The starting design is an 80-residue helical minibinder that rests two of its helices against a putative acetyltransferase from Inhella.

Target sequence: MTIELCPARTADERACIEHLMQFFNYELSAWYPVRLAEHGLYTLRPKGPYWAEPRTQPFLLRVDGELAGFAVVDGECVEPARSRYNLGYFFLVRRFRGRGLARQALVQLLQALPGAWEIYYLARNAYAEHFWGPALSALPLVGLERQERVIDDEPSVWFRFETAVTPTGGAR

Starting binder sequence: GMTPDEILDEMVLAYLEVYKRYLAGGGSAEERAELIRMLREILAYAAEYGSNDIQARRRNRYPRWNLKQFEKEEAEAERQ

Predicted structure:
Amino acid sequence: MTIELCPARTADERACIEHLMQFFNYELSAWYPVRLAEHGLYTLRPKGPYWAEPRTQPFLLRVDGELAGFAVVDGECVEPARSRYNLGYFFLVRRFRGRGLARQALVQLLQALPGAWEIYYLARNAYAEHFWGPALSALPLVGLERQERVIDDEPSVWFRFETAVTPTGGAR
Amino acid sequence: GMTPDEILDEMVLAYLEVYKRYLAGGGSAEERAELIRMLREILAYAAEYGSNDIQARRRNRYPRWNLKQFEKEEAEAERQ
């Protein structure tokens, strides 16, 4: 099994990500009170300005061609003076979990976007706590830093690190 | 009838159009001054009328930082 990052450039691809965000929000609802509107859709989602922001980089994830999830990298860093990339969203459908594919997708993201990164999650999210520390510690990252801090008024775990490869143009 | 969040969305989209030109065009002092005015309006409106969920708070982080950077650049340019 091989996971593939597919840049999402079209309106249809963005709509696909927005559909998958309903499932992302269902899982988030275990730790945050996500409001369900009368028509049965969660209202917590990025709006047009997020997608229009030049630093927002959406990807579909595919496993052997099958749609498997999505990732969105953005510039909404907690420490923007030191950090270039924030992993704004990262979601793999349950069919493909427990097979190391999320770690493969992470490696591909870091290779595609070298530089200074942030990743954070709600502190009470036990699934994220089980995954992120071990996944990041297993990689050859520079200056991997973990902090417990309040982000957007929510107790969170925050990681900052740099990739081992600096941006060089053409080298990728 | 637009909601406060819909008004904010339009304000941010207008800001982003100027910001994209600023980045592409080498950054004029006039465009920087306009970006500063737009960001001040956006942040003031968000504080008074905007939603206060986790996504709204996240959305405001980078605009606050950008405003401070543009204000610093403007002050430095005026000293020259």
């Amino acid at each position: 099994m091989t996971i593939e990052l597919c840049p999402a450039r079209t309106a249809d691809e963005r709509a696909c990500i927005e559909h998958l965000m309903q499932f992302f929000n269902y899982e988030l609802s275990a730790w945050y009170p996500v409001r369900l509107a009368e028509h049965g859709l969660y209202t917590l989602r990025p709006k047009g300005p997020y997608w229009a922001e030049p630093r927002t980089q959406p990807f579909l994830l595919r496993v052997d061609g099958e749609l498997a999830g999505f990732a969105v990298v953005d510039g909404e860093c907690v420490e923007p003076a030191r950090s270039r990339y924030n992993l704004g969203y990262f979601f793999l459908v349950r069919r493909f979990r427990g097979r190391g594919l999320a770690r493969q997708a992470l490696v591909q993201l870091l290779q595609a976007l070298p530089g200074a990164w942030e990743i954070y999650y709600l502190a009470r999210n036990a699934y994220a706590e089980h995954f992120w520390g071990p996944a990041l510690s297993a990689l050859p990252l520079v200056g991997l830093e973990r902090q417990e801090r309040v982000i957007d008024d929510e107790p969170s775990v925050w990681f900052r690190f740099e990739t081992a490869v600096t941006p060089t143009g053409g080298a990728r | 009838g637009m909601t406060p969040d819909e008004i904010l969305d339009e304000m941010v989209l207008a800001y982003l159009e100027v910001y994209k030109r600023y980045l592409a065009g080498g950054g004029s002092a006039e465009e920087r001054a306009e970006l500063i005015r737009m960001l001040r309006e956006i942040l003031a409106y968000a504080a008074e009328y905007g939603s206060n969920d986790i996504q709204a708070r996240r959305r405001n982080r980078y605009p606050r930082w950008n405003l401070k950077q543009f204000e610093k650049e403007e002050a430095e340019a005026e000293r020259q």

All structures and binding outcomes here are computed predictions, and none has been measured in an experiment.

Binder helix 1 lays V12, L13 and L16 over target P49. Helix 3 sets I54 against target Y32 and W65 against target P80 and A81, while its R57, R58 and R61 reach the target's acidic D74, E76, D152, D153 and E154. Each mutant is built from and compared with the reference, the best design so far.

## R57K and R58F

Is this mutant predicted to strengthen or weaken binding?

It is predicted to weaken it greatly, so the starting design remains the reference. Binder R57 pairs with target D153 and E154, and binder R58 with target D74 and E76. The mutant cannot be placed reliably, leaving its contacts unknown. Lysine keeps the positive charge, whereas phenylalanine offers neither charge nor side-chain hydrogen bonds and probably suits this acidic patch poorly.

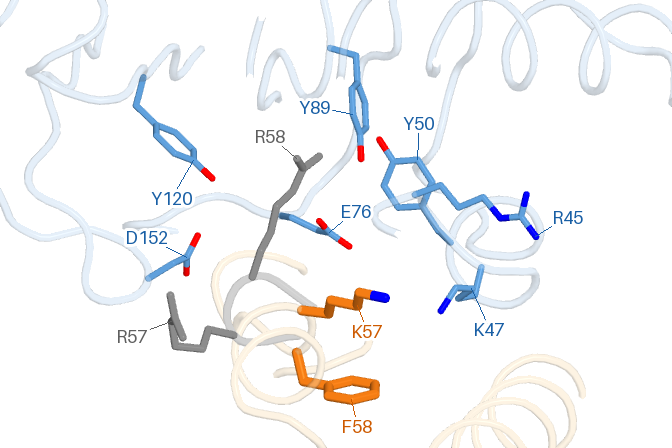
R57K and R58F are overlaid on the earlier pose near target Y50, E76 and D152, with old side chains gray, new ones orange and target residues blue. Dashes in these pictures mark polar contacts in a single prediction; the text counts only contacts that most of the models share.

## I54M and N66D

Is predicted binding better after I54M and N66D, or not?

Much better, and this mutant becomes the reference. Binder M54 keeps the backbone hydrogen bond to target Y32, while its flexible side chain touches target L122 in place of L44. Binder position 66, formerly without a stable partner, gains a salt bridge to target R55. Either mutation could account for the gain.

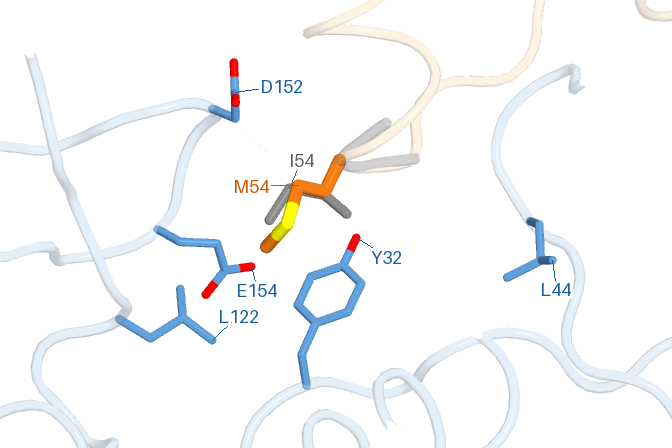
I54M is shown with target Y32, L44 and L122.

## Y15K and R57K

Do Y15K and R57K strengthen predicted binding?

No, it gets weaker, and the reference stands. Binder position 15 has no lasting target contact before or after. Binder K57, like the arginine, touches target D152 and pairs with D153. These contacts do not explain the decline.

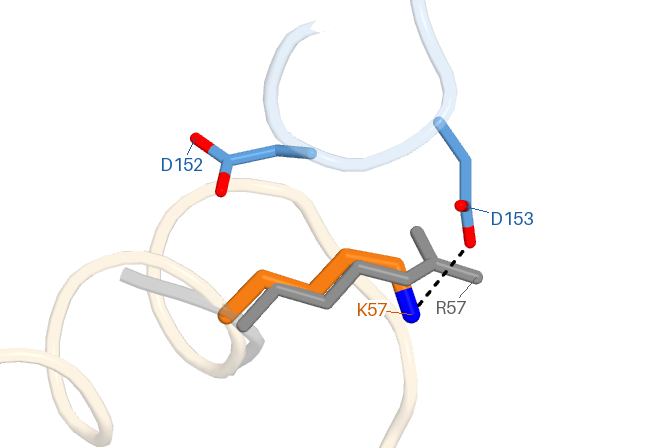
R57K is shown beside target D152 and D153.

## D9Y and Y19Q

Suppose D9Y and Y19Q are swapped in. Would that be an upgrade?

No, it is a large predicted downgrade, and neither is kept. In the reference, binder D9 lies against target P49, and binder Y19 against target P54 and R55. No dependable arrangement emerges for the mutant. Extra bulk at position 9 or loss of the ring at 19 may unseat helix 1.

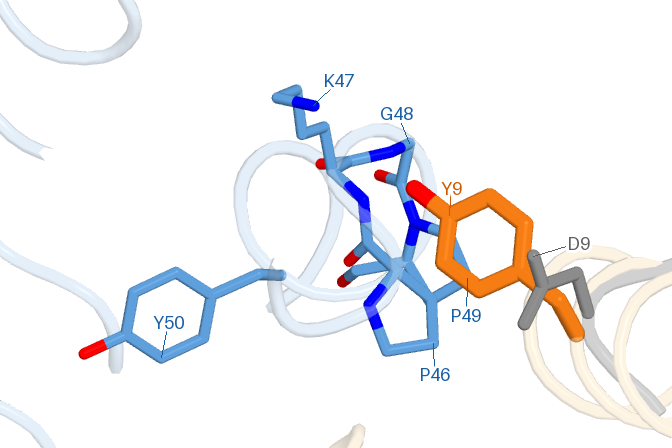
D9Y is overlaid on the earlier pose near target K47 and P49.

## M54I and Y62R

How would you characterise the outcome of M54I and Y62R?

Predicted binding is badly impaired, so the reference holds. Binder I54 still touches target Y32 and L122 and adds L28, but loses the backbone hydrogen bond to Y32. Binder R62 gains a salt bridge to target E53 while giving up tyrosine's contacts with target R55 and G75. A positive charge may sit poorly near target R55, though the two mutations' effects cannot be separated.

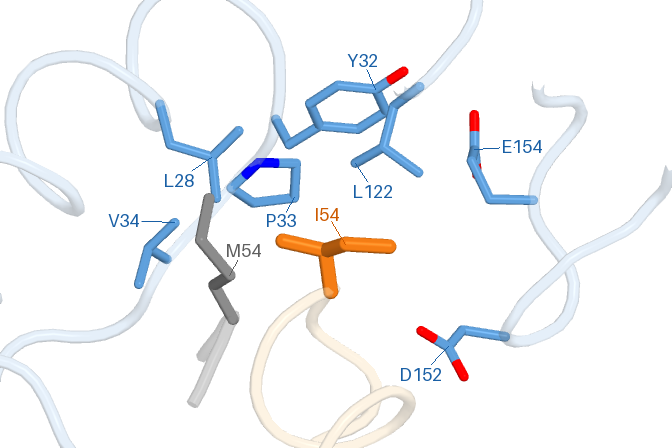
M54I is shown near target L28, Y32 and L122, with the old binder overlaid on the new pose.

## Y19W and R58M

Following Y19W and R58M, how does the binder compare with the reference?

It is predicted to bind far worse and is set aside. Its placement is too uncertain to assign contacts. Methionine cannot reproduce binder R58's salt bridges to target D74 and E76, and tryptophan adds bulk where binder Y19 meets target P54 and R55. A second setback with an uncharged position 58 suggests that its charge matters.

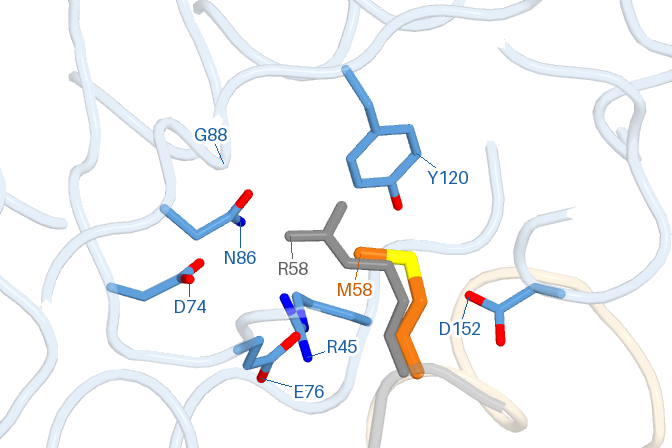
R58M is shown with target D74, E76 and D152.

## L13Y and Y62W

Are L13Y and Y62W predicted to strengthen or weaken binding?

They are predicted to weaken it, and both are dropped. Binder Y13 keeps leucine's contact with target P49, reaches A52 and hydrogen-bonds to the G48 backbone. Binder W62, however, retains only target E53, losing R55, G75 and E76. The larger rings may fit less well despite the added hydrogen bond.

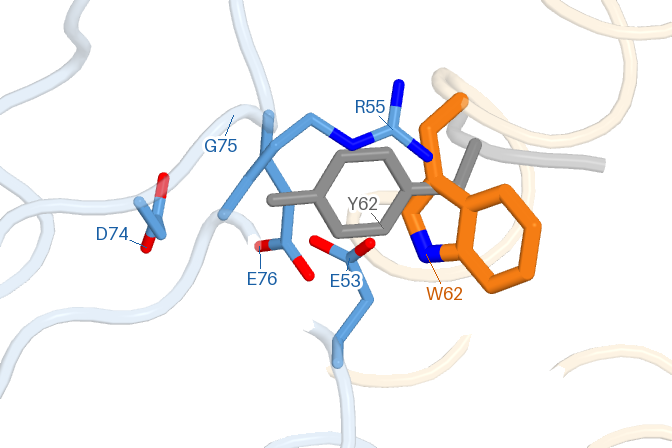
Y62W is shown with target E53, R55, G75 and E76.

## L16F and E73K

Is modelled binding better after L16F and E73K, or not?

It is much worse, and the reference is unchanged. Binder F16 keeps leucine's contacts with target P49, A52 and E53 and adds P54, while binder position 73 has no steady partner either way. The contacts offer no clear cause, although crowding by the ring or the charge reversal could contribute.

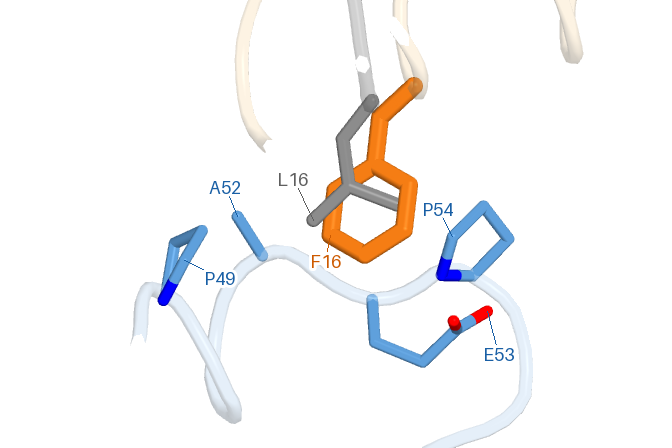
L16F is shown with target P49, A52, E53 and P54.

## L13I and Y22E

Do L13I and Y22E strengthen the binder's predicted hold?

No, it weakens sharply, so neither carries forward. Binder I13 stays on target P49 and adds G48, and neither residue at binder position 22 engages the target consistently. Elsewhere, binder R58 abandons target D74 and E76 for D152. The mutations may therefore act indirectly, by shifting how helix 3 sits.

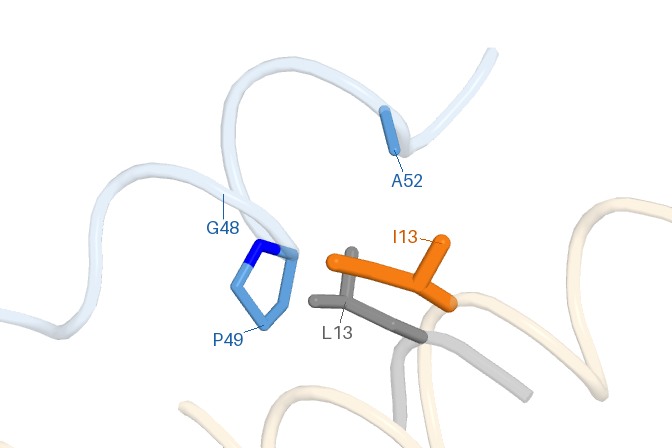
L13I is shown beside target G48, P49 and A52.

## K20W and W65L

Would swapping in K20W and W65L be an upgrade?

No, the prediction is a steep downgrade, and the reference stays. Binder W20 still touches target P54 and adds a hydrogen bond to the A52 backbone. The smaller binder L65 keeps target P80 but loses A81, and binder R58 loses target D74. Reduced nonpolar coverage at position 65 is one plausible cause.

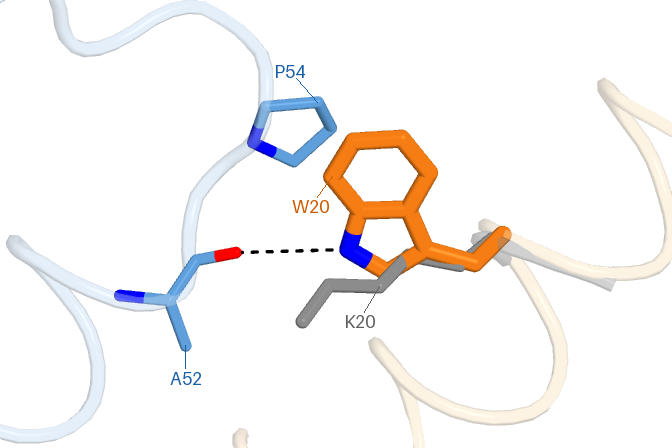
K20W is shown with target A52 and P54.

## V12K and P63A

What is the binding outcome of V12K and P63A?

Predicted binding improves, making this the new reference. Binder K12 rests on target P49 as valine does, since lysine's long carbon chain can also pack. Binder position 63 makes no stable target contact, but replacing proline with alanine may steady helix 3. Binder R59 also gains a contact with target Y50. Neither mutation can be credited alone.

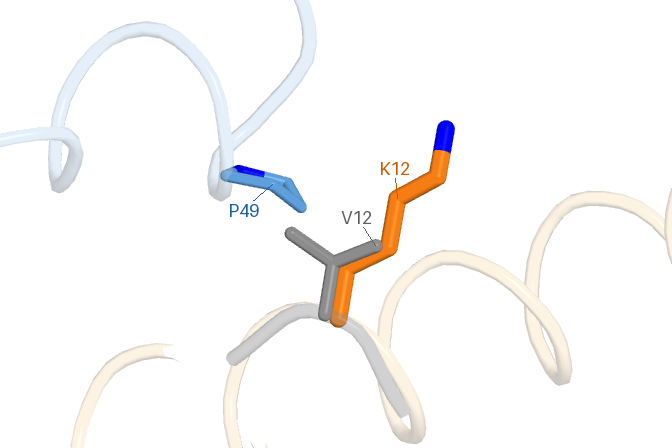
V12K is shown beside target P49.

## D9W and R61H

Following D9W and R61H, how does the mutant compare with the reference?

It is expected to bind far worse and is discarded. In the reference, binder D9 touches target K47 and P49, while binder R61 pairs with target D152 and hydrogen-bonds to the C77 backbone. The mutant has no trustworthy placement. Histidine, shorter and mostly neutral, probably cannot span these partners, and tryptophan may crowd position 9.

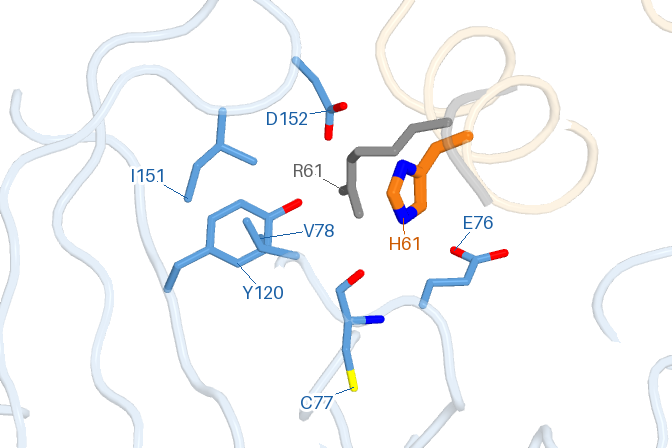
R61H is overlaid on the earlier pose near target C77, V78 and D152.

## R57K and Y62A

Do R57K and Y62A strengthen predicted binding?

Yes, they do, and both enter the reference. Binder K57 keeps the salt bridge to target D153 but loses the one to E154 and a hydrogen bond to D152. Binder A62 touches only target E76, giving up R55 and G75. These losses do not explain the gain, though a small, helix-favoring alanine might let helix 3 settle better. Having also appeared in two weaker mutants, R57K is not clearly helpful itself.

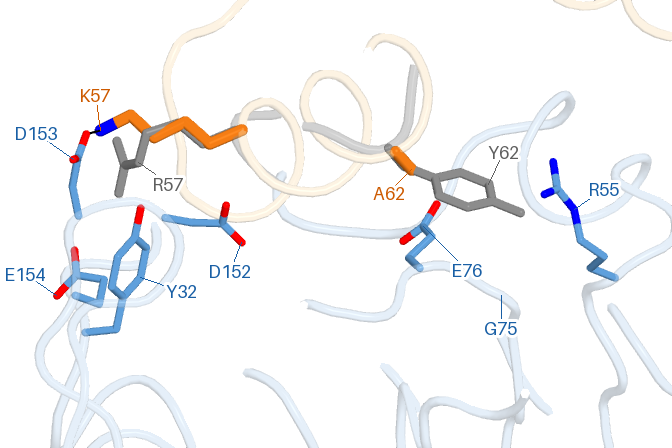
R57K and Y62A are shown with target R55, E76, D153 and E154.

## R61W and W65M

Should R61W and W65M strengthen or weaken binding?

They are predicted to weaken it severely, and neither is retained. Binder W61 still touches target V78 but loses arginine's salt bridge to target D152 and hydrogen bonds to the E76 and C77 backbones. Binder M65 keeps target P80 but loses A81. Lost polar contacts and thinner packing could both contribute.

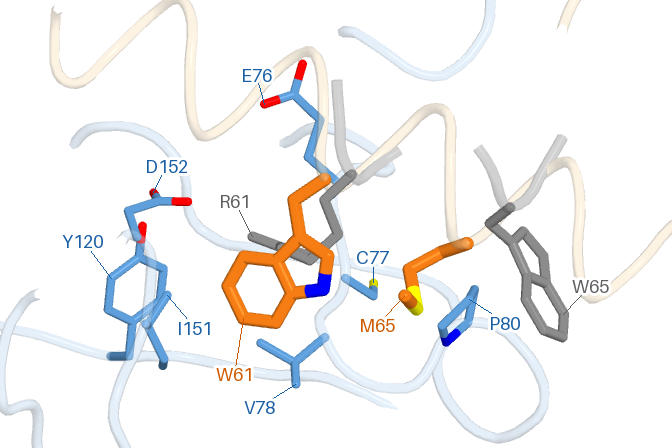
R61W and W65M are shown with target V78, P80 and D152.

## D5T and R61Y

Is computed binding better after D5T and R61Y, or not?

It is far worse, leaving the reference in place. The mutant's position on the target is unresolved. Binder D5 only grazes target K47, whereas binder R61 links target E76, C77 and D152, so losing arginine's charge and reach seems the likelier cause.

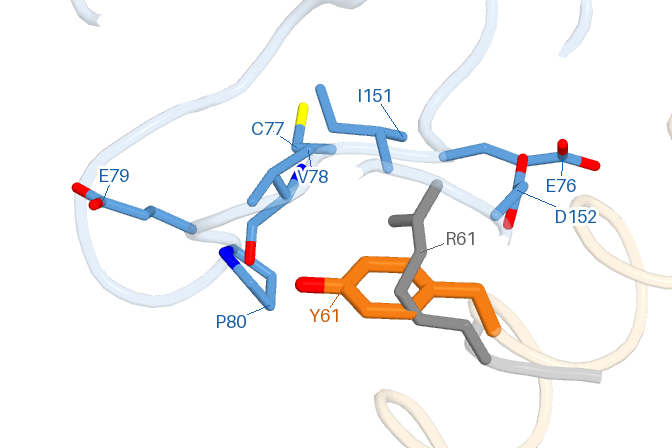
R61Y is shown with target E76, C77 and D152.

## D66N and E74R

Suppose D66N and E74R go in. Is that an upgrade?

No, it is predicted to be more of a wash, and the reference stands. Binder N66 loses the salt bridge to target R55, and binder position 74 has no steady partner in either form. That bridge appears dispensable, hinting that I54M mattered more in the earlier gain, unless E74R compensates here.

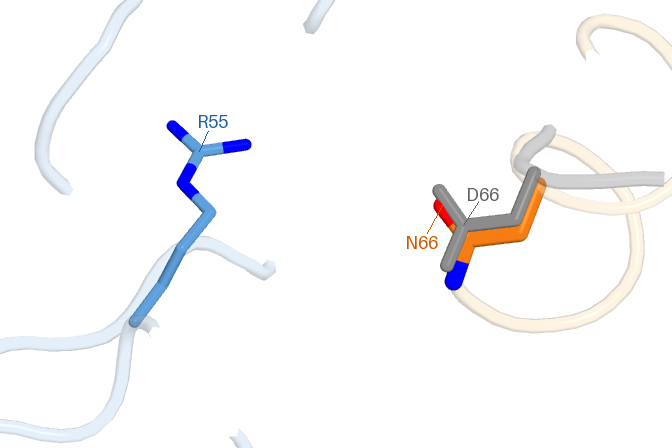
D66N is shown beside target R55.

## The overall best design

The best design carries V12K, I54M, R57K, Y62A, P63A and N66D. It has a confidently modelled interface and is predicted to bind far better than the start.

Final binder sequence: GMTPDEILDEMKLAYLEVYKRYLAGGGSAEERAELIRMLREILAYAAEYGSNDMQAKRRNRAARWDLKQFEKEEAEAERQ

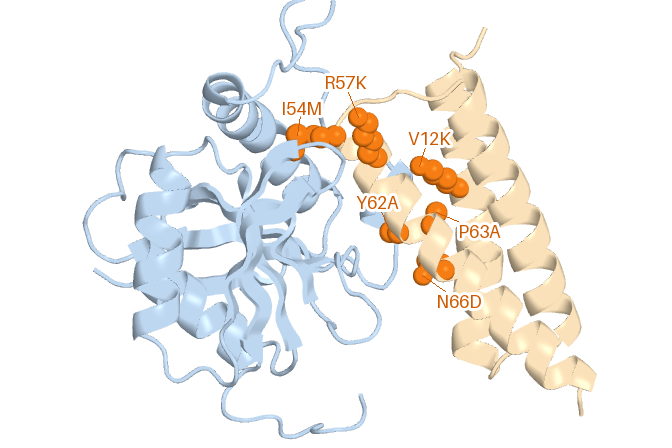
The final complex shows the target in pale blue and the binder in pale orange, with side chains that differ from the start as orange spheres.

The predictions favor a binder whose helix 3 presents long, positive side chains to the target's acids: R58 to target D74 and E76, and R61 to target D152 and the E76 and C77 backbones. Lysine can serve at binder position 57, opposite target D153. Around these, they favor flexible, nonpolar M54 against target Y32, broad W65 over target P80 and A81, and alanines at binder positions 62 and 63. On helix 1, they favor leucines at 13 and 16 against target P49, with lysine accepted at 12.

Because the mutations come in pairs, each single-position preference is an inference. Still, the predictions argue against replacing binder R58 or R61 with neutral residues, shrinking binder W65, or introducing bulky rings at binder positions 9, 13, 16 and 20.